Q: The target is a sugar fermentation stimulation protein homolog from Bacillaceae: MRKPTCFIPFPQPLYPARFVKRSNRFILYCTLNHTGETVRVHMGDPGRLKELLHSGTIIYLSFHDSHSRKTNWSAVLVEDPHTHELVSLQTTLPNKLIDRSLKANELEEFENWSYIQREFTKGSSRFDFLLGQSNEKLAVEVKSVTLQYDGVGYFPDAVTDRGRKHVHELAQIAKEDGWHASILFVCQRRDISKVKVADWIDPAFAKALGRAYENGVKIQARSCEITLEGMYLSHPIPVEVEK

The starting design is a 94-residue minibinder: TLETIASLLEKDEDPAFDAEDFKNFSDDDLIDTILFLIKQIAWLSEDFFEENGIDTSELSEENLEKFSKEELKLVAVFLVNEYVRLSGKDYENQ

The predicted pose of the binder on its target:
Amino acid sequence: MRKPTCFIPFPQPLYPARFVKRSNRFILYCTLNHTGETVRVHMGDPGRLKELLHSGTIIYLSFHDSHSRKTNWSAVLVEDPHTHELVSLQTTLPNKLIDRSLKANELEEFENWSYIQREFTKGSSRFDFLLGQSNEKLAVEVKSVTLQYDGVGYFPDAVTDRGRKHVHELAQIAKEDGWHASILFVCQRRDISKVKVADWIDPAFAKALGRAYENGVKIQARSCEITLEGMYLSHPIPVEVEK
Amino acid sequence: TLETIASLLEKDEDPAFDAEDFKNFSDDDLIDTILFLIKQIAWLSEDFFEENGIDTSELSEENLEKFSKEELKLVAVFLVNEYVRLSGKDYENQ
Repeated sequence: MRKPTCFIPFPQPLYPARFVKRSNRFILYCTLNHTGETVRVHMGDPGRLKELLHSGTIIYLSFHDSHSRKTNWSAVLVEDPHTHELVSLQTTLPNKLIDRSLKANELEEFENWSYIQREFTKGSSRFDFLLGQSNEKLAVEVKSVTLQYDGVGYFPDAVTDRGRKHVHELAQIAKEDGWHASILFVCQRRDISKVKVADWIDPAFAKALGRAYENGVKIQARSCEITLEGMYLSHPIPVEVEK
Repeated sequence: TLETIASLLEKDEDPAFDAEDFKNFSDDDLIDTILFLIKQIAWLSEDFFEENGIDTSELSEENLEKFSKEELKLVAVFLVNEYVRLSGKDYENQ
């Protein structure tokens, strides 16, 4: 079966387990399905994820044998307890998918733009990607989307002063001669067909994003496909920006 | 490397995490977290450490075992804030 462009495989094999508790942002305890053993698990997503991490939630783990370490398990995927869809816990994956897709020139929304560099500083902020076209420059900020209700992805899933600052600065960039700005939402789960702002979580971010839109910042999103084998970007999906 | 990290962290105006987030970590948990974060940052941004003057060979498991808990927390705080910056996900601050 043909793999999509920019497929990123998950570590193999994955071991299904049941969430028991979270002792801190970086450590879970899960009970392995195949042995019944409760193990310490490194959690790479330090977000609270209260909607996903319920007692008994299925989490898929990878094993890395280190004779000197106490935490030999890492959380890779969680199964949403309501929808049973897979959700990636690999927080670096959205930016890596975009990096690879830009290098391959396989994002239609940026097809006329050349990839200049990643992690560039303009003003007081560092942004994910810098693209160029003739004398024009485009700043791209990637935001990952995990929170979902009824097929709609919501960002942010927590109050985000840093995110609001970046959005304000992108709005200023969009006003500069020869500069353009874009926010690209990348979904960490396949069951999102549209992205909205979680204005009940962070109304200040919602206001900032609306103003950025009015000032010419492009606000875009990509769906994903995800299986136990790996993850890839799927098609563009709409973003609803109110105000 | 520690001096460089301390300097970079001091300049971070909007950190998502601080030392309090690691107060209940053992030295081994801190070392595991540091090693994980180094790998993730390098996978995403291979030049990050070099561009910031950080020699990750000084942050090997063997060397980290010689650090005090306060030194381990300093490194962990710096790395986690860079890690979440690179992840495209924002986390609650006060």

Where do they meet?

A: The site includes target loops around F26 and G44, the surface around T92, and many basic side chains, such as R48, R69 and R162. All structures and binding changes here are computed predictions, not lab measurements.

Q: Would E61->T/S87->Y be a step backward for this binder?

A: Yes, predicted binding worsens. Binder E61, in helix 4, hydrogen-bonds to target S68 and forms a salt bridge with R69, while threonine hardly reaches either. Y87, in helix 5, rests against target T91 as serine does. The lost charge pair may be the cost, but the substitutions aren't separated.

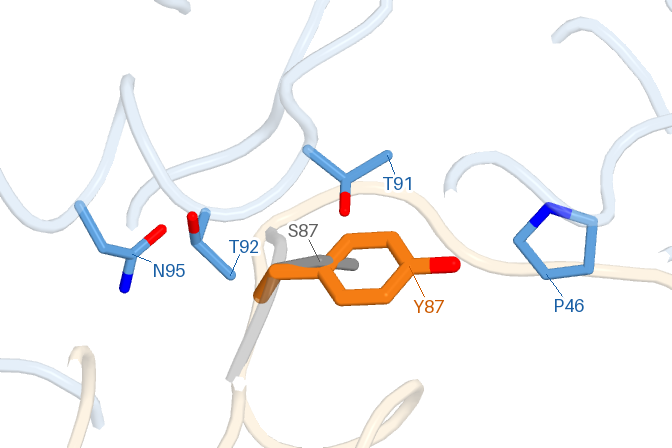
Binder S87->Y near target T91 and T92, with the old side chain gray, the new one orange and target residues blue. Dashes in these pictures mark polar contacts in a single prediction; some don't hold up in repeat predictions, and the text doesn't count them.

Q: Tell me whether A16->T/D90->A leaves binding better or worse than the running best.

A: Better, by prediction, so both loop substitutions carry forward. Binder T16 only grazes target R162. A90 gives up aspartate's salt bridge to target K143 and hydrogen bond to T160, but nestles against F155, P156, A158 and T160. A small nonpolar group may suit that patch.

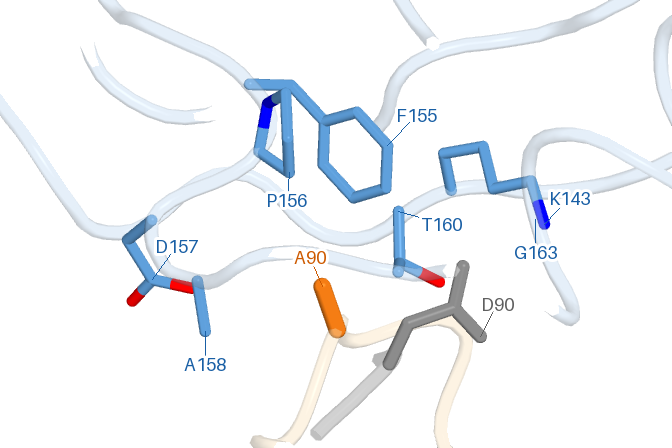
Binder D90->A beside target K143, F155, A158 and T160.

Q: Is E13->D/W43->L an upgrade over the running best?

A: No, it's a predicted downgrade. Shortening binder loop residue 13 loses a salt bridge to target K165. In helix 2, W43 lies against target T92 and K96, whereas leucine merely brushes T92 and R118. Both substitutions seem to sacrifice reach.

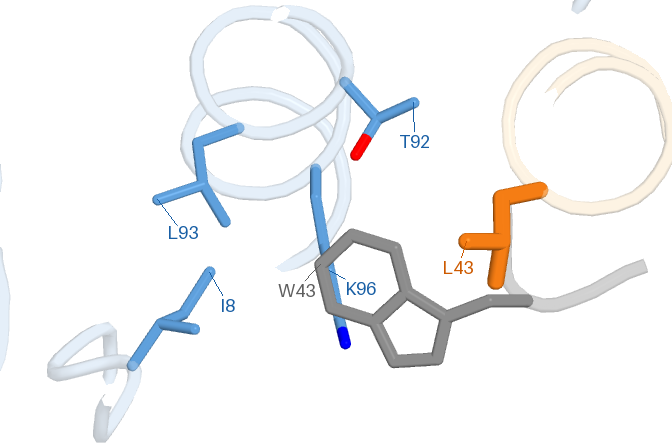
Binder W43->L near target I8, T92, L93 and K96.

Q: If we introduce Q40->L/G88->L/E92->S, should we expect improvement?

A: No, expect a steep decline. In the running best, Q40 in helix 2 hydrogen-bonds to target T92, loop G88 pairs backbones with target S144, and E92 forms a salt bridge with target R48. The variant can't be placed reliably, so its contacts offer no explanation.

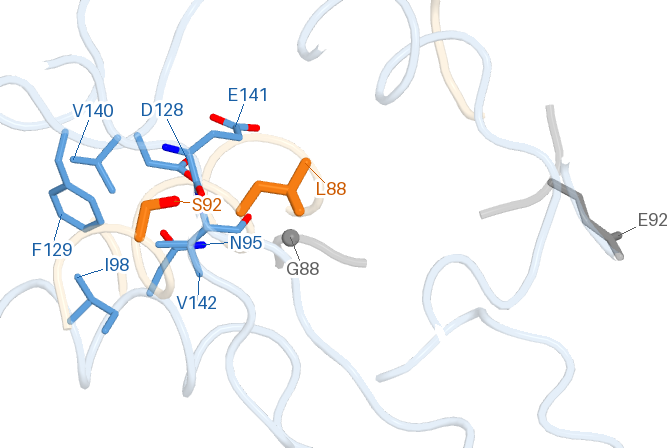
Binder G88->L/E92->S laid onto the earlier design's pose, near target N95, D128 and V142.

Q: With F17->S/F36->D, does the binder become less sticky?

A: Yes, far less sticky in the prediction. Binder loop residue F17 leans on target R25 and P46, and serine holds neither. F36, in helix 2, covers target H42 and G44, while aspartate keeps only H42. Removing two aromatic rings probably strips away useful buried surface.

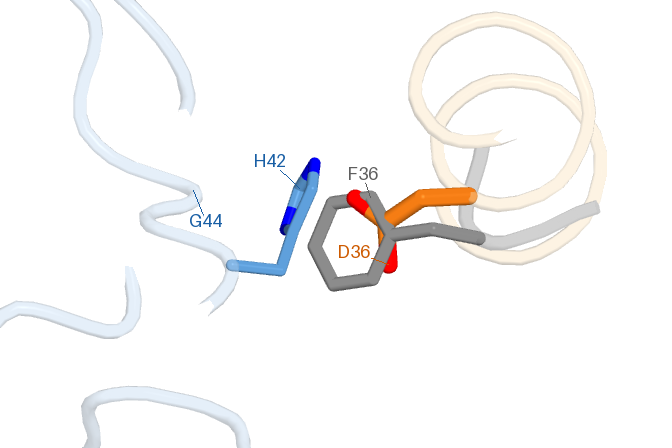
Binder F36->D beside target H42 and G44.

Q: Would D32->E/R85->Q be a step backward?

A: No, the prediction is more like standing still, and neither is kept. In helix 2, E32 trades salt bridges with target R40 and R69 for hydrogen bonds to the K70 and T71 backbone. In helix 5, Q85 removes a positive charge near target R126 and R162 and hydrogen-bonds to R126. Gains and losses may cancel.

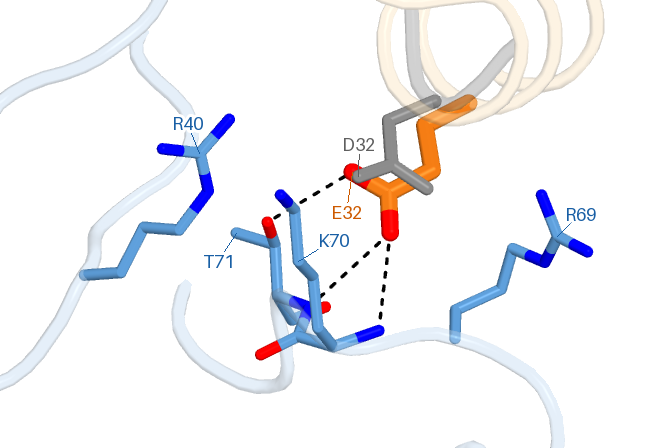
Binder D32->E among target R40, R69, K70 and T71.

Q: Tell me whether F25->A/L44->G/Y83->I makes binding better or worse.

A: Better, as modelled, and all three join the running best. The local contacts don't explain it. Loop residue 25 lets go of target N24 and F26. Residue 44, in helix 2, swaps its packing for a backbone hydrogen bond to target R118. Residue 83, in helix 5, loses hydrogen bonds to target G44 and T91.

Elsewhere, however, binder F36 gains target M43, L37 gains target F26, and D29 pairs with target K70. Smaller side chains may let helix 2 settle more favorably.

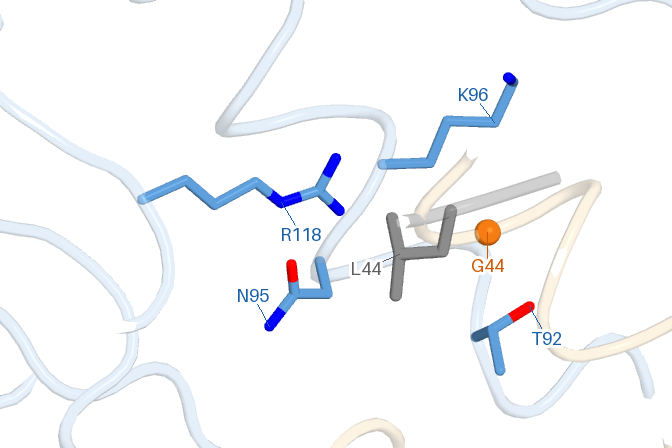
Binder L44->G near target T92, N95, K96 and R118.

Q: Is F36->H/N52->W an upgrade?

A: No, it's a large predicted downgrade, with no trustworthy placement. Binder F36 sits against target H42, M43 and G44, while N52, in helix 3, just skims target R126. A more polar ring could spoil the first contact, or tryptophan could crowd the second. This round can't distinguish them.

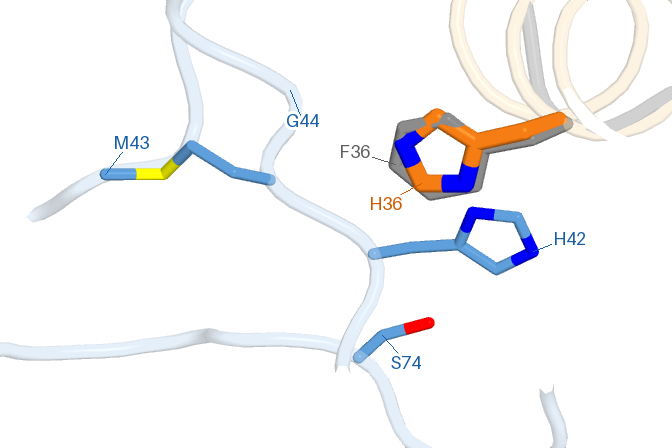
Binder F36->H laid onto the earlier design's pose, near target H42, M43 and G44.

Q: If we introduce P15->A/S45->M/E92->D, should the binder improve?

A: No, expect a decline. All three are in binder loops. A15 loses a faint touch on target R162, and M45 settles against target E119. D92 loses the salt bridge to target R48, making a backbone hydrogen bond to R25 instead. Aspartate keeps the charge but may be too short for that pairing.

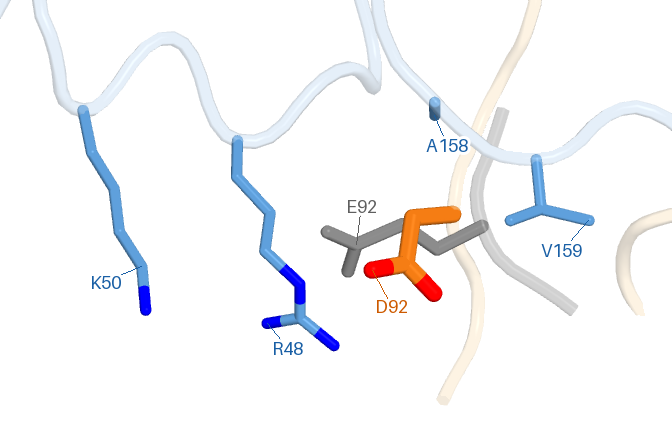
Binder E92->D near target R48, K50 and A158.

Q: Does D12->E/L35->F make the binder less sticky?

A: No, it's predicted to be about equally sticky, so the running best stands. Either acid at loop position 12 pairs with target R162. Binder L35, in helix 2, scarcely meets target R69, and phenylalanine finds no lasting partner, so little seems at stake there.

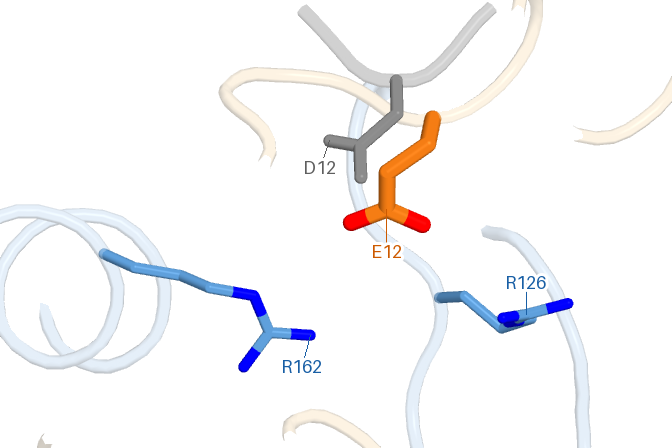
Binder D12->E near target R126 and R162.

Q: Would F36->Y/G44->T be a step backward?

A: No, predicted binding roughly stands still, and neither carries forward. Binder Y36 retains target H42 and G44, though not M43. T44 keeps the backbone bond to target R118, hydrogen-bonds to T92 and touches N95. Tyrosine's benzene ring probably does much of phenylalanine's job.

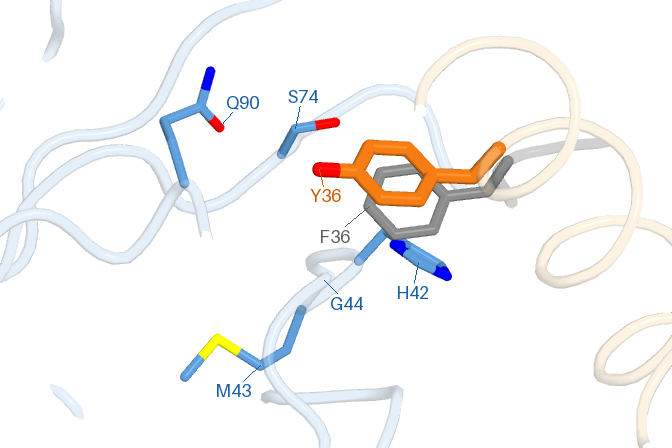
Binder F36->Y beside target H42, M43 and G44.

Q: Tell me whether D28->S/N52->R/L86->F leaves binding better or worse.

A: Neither; computed binding looks about equal, and none is kept. In helix 2, S28 still hydrogen-bonds to target R69 but forfeits salt bridges with R69 and K70. Binder R52 pairs with target E119 while approaching the like-charged R126. In helix 5, F86 adds target N95 to its T92 contact. These trades may balance.

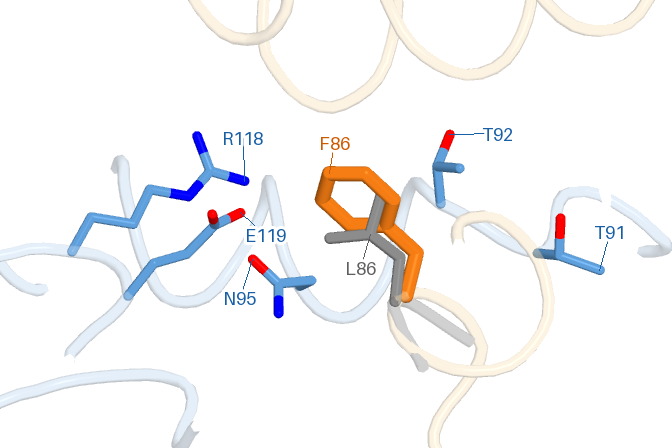
Binder L86->F near target T92, N95 and E119.

Q: With F36->P/K89->R/Y91->F, does the binder become less sticky?

A: Yes, predicted stickiness drops sharply. Binder P36 holds target H42 but loses M43 and G44. In the terminal loop, R89 adds a salt bridge to target D157, while F91 stays against target P46 and G47 but lacks tyrosine's hydrogen bond to D45. Proline is a plausible culprit, since it removes the aromatic ring and tends to disrupt helices.

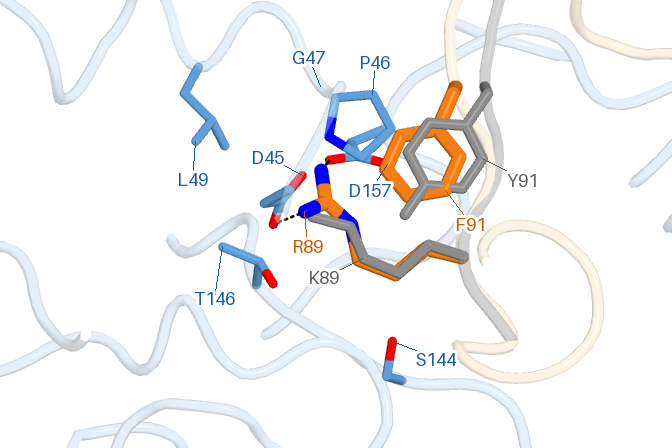
Binder K89->R/Y91->F near target D45, P46, G47 and D157.

Q: Is F36->H/G44->T an upgrade over the running best?

A: No, it's a severe predicted downgrade, leaving no dependable model of the contacts. Only binder residue 36 distinguishes it from the tolerated F36->Y/G44->T, which implicates histidine. Its smaller, more polar ring may fit poorly over target H42, M43 and G44.

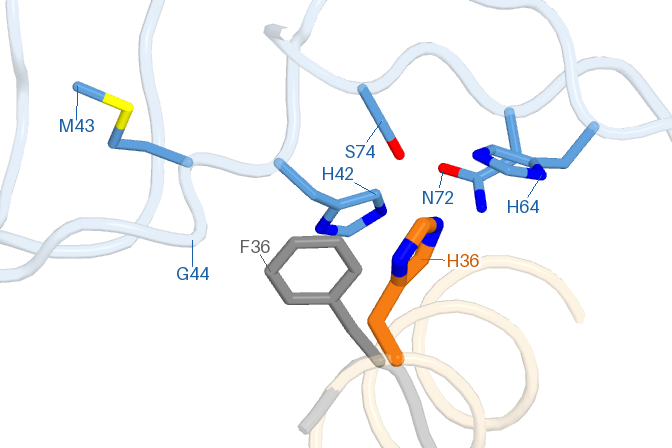
Binder F36->H with target H42, M43, G44 and S74.

Q: If we introduce I83->S/Y91->S/E92->W, should we expect improvement?

A: No, expect a decline. Binder S83 loses isoleucine's light contacts. S91 gives up the hydrogen bond to target D45 and the close fit against P46 and G47. W92 spreads across target R22, N24, R25 and R48 and makes backbone hydrogen bonds, but cannot form a salt bridge. The added surface apparently fails to repay the losses.

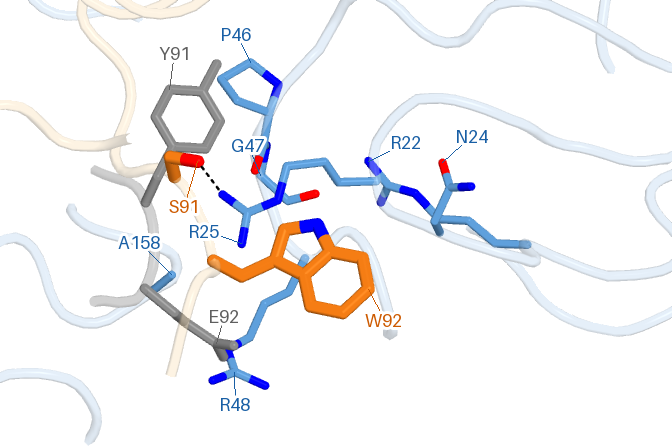
Binder Y91->S/E92->W near target R25, P46, G47 and R48.

Q: Which design is best overall?

A: The one carrying A16->T/F25->A/L44->G/Y83->I/D90->A, which has a confidently modelled interface and is predicted to bind far better than the start: TLETIASLLEKDEDPTFDAEDFKNASDDDLIDTILFLIKQIAWGSEDFFEENGIDTSELSEENLEKFSKEELKLVAVFLVNEIVRLSGKAYENQ

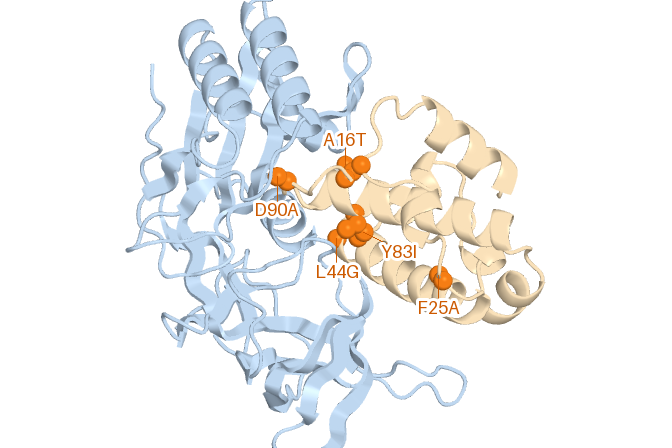
The final complex, with the target pale blue, the binder pale orange and side chains that differ from the start as orange spheres.

Q: What does this target want from a binder?

A: The predictions favor phenylalanine at binder position 36, over target H42, M43 and G44, with tyrosine tolerated alongside T44. They also favor keeping the aromatics F17 against target R25 and P46, W43 against target K96, and Y91 against target D45 to G47. Glutamates at 61 and 92 reach target R69 and R48, and G88 pairs with the target S144 backbone.

Smaller residues at 25, 44, 83 and 90 accompany the gains, although grouped substitutions leave individual credit uncertain. The predictions argue against histidine at 36 most clearly, and more tentatively against aspartate or proline there, trimming the rings at 17, 43 and 91, or shortening the glutamates at 13, 61 and 92.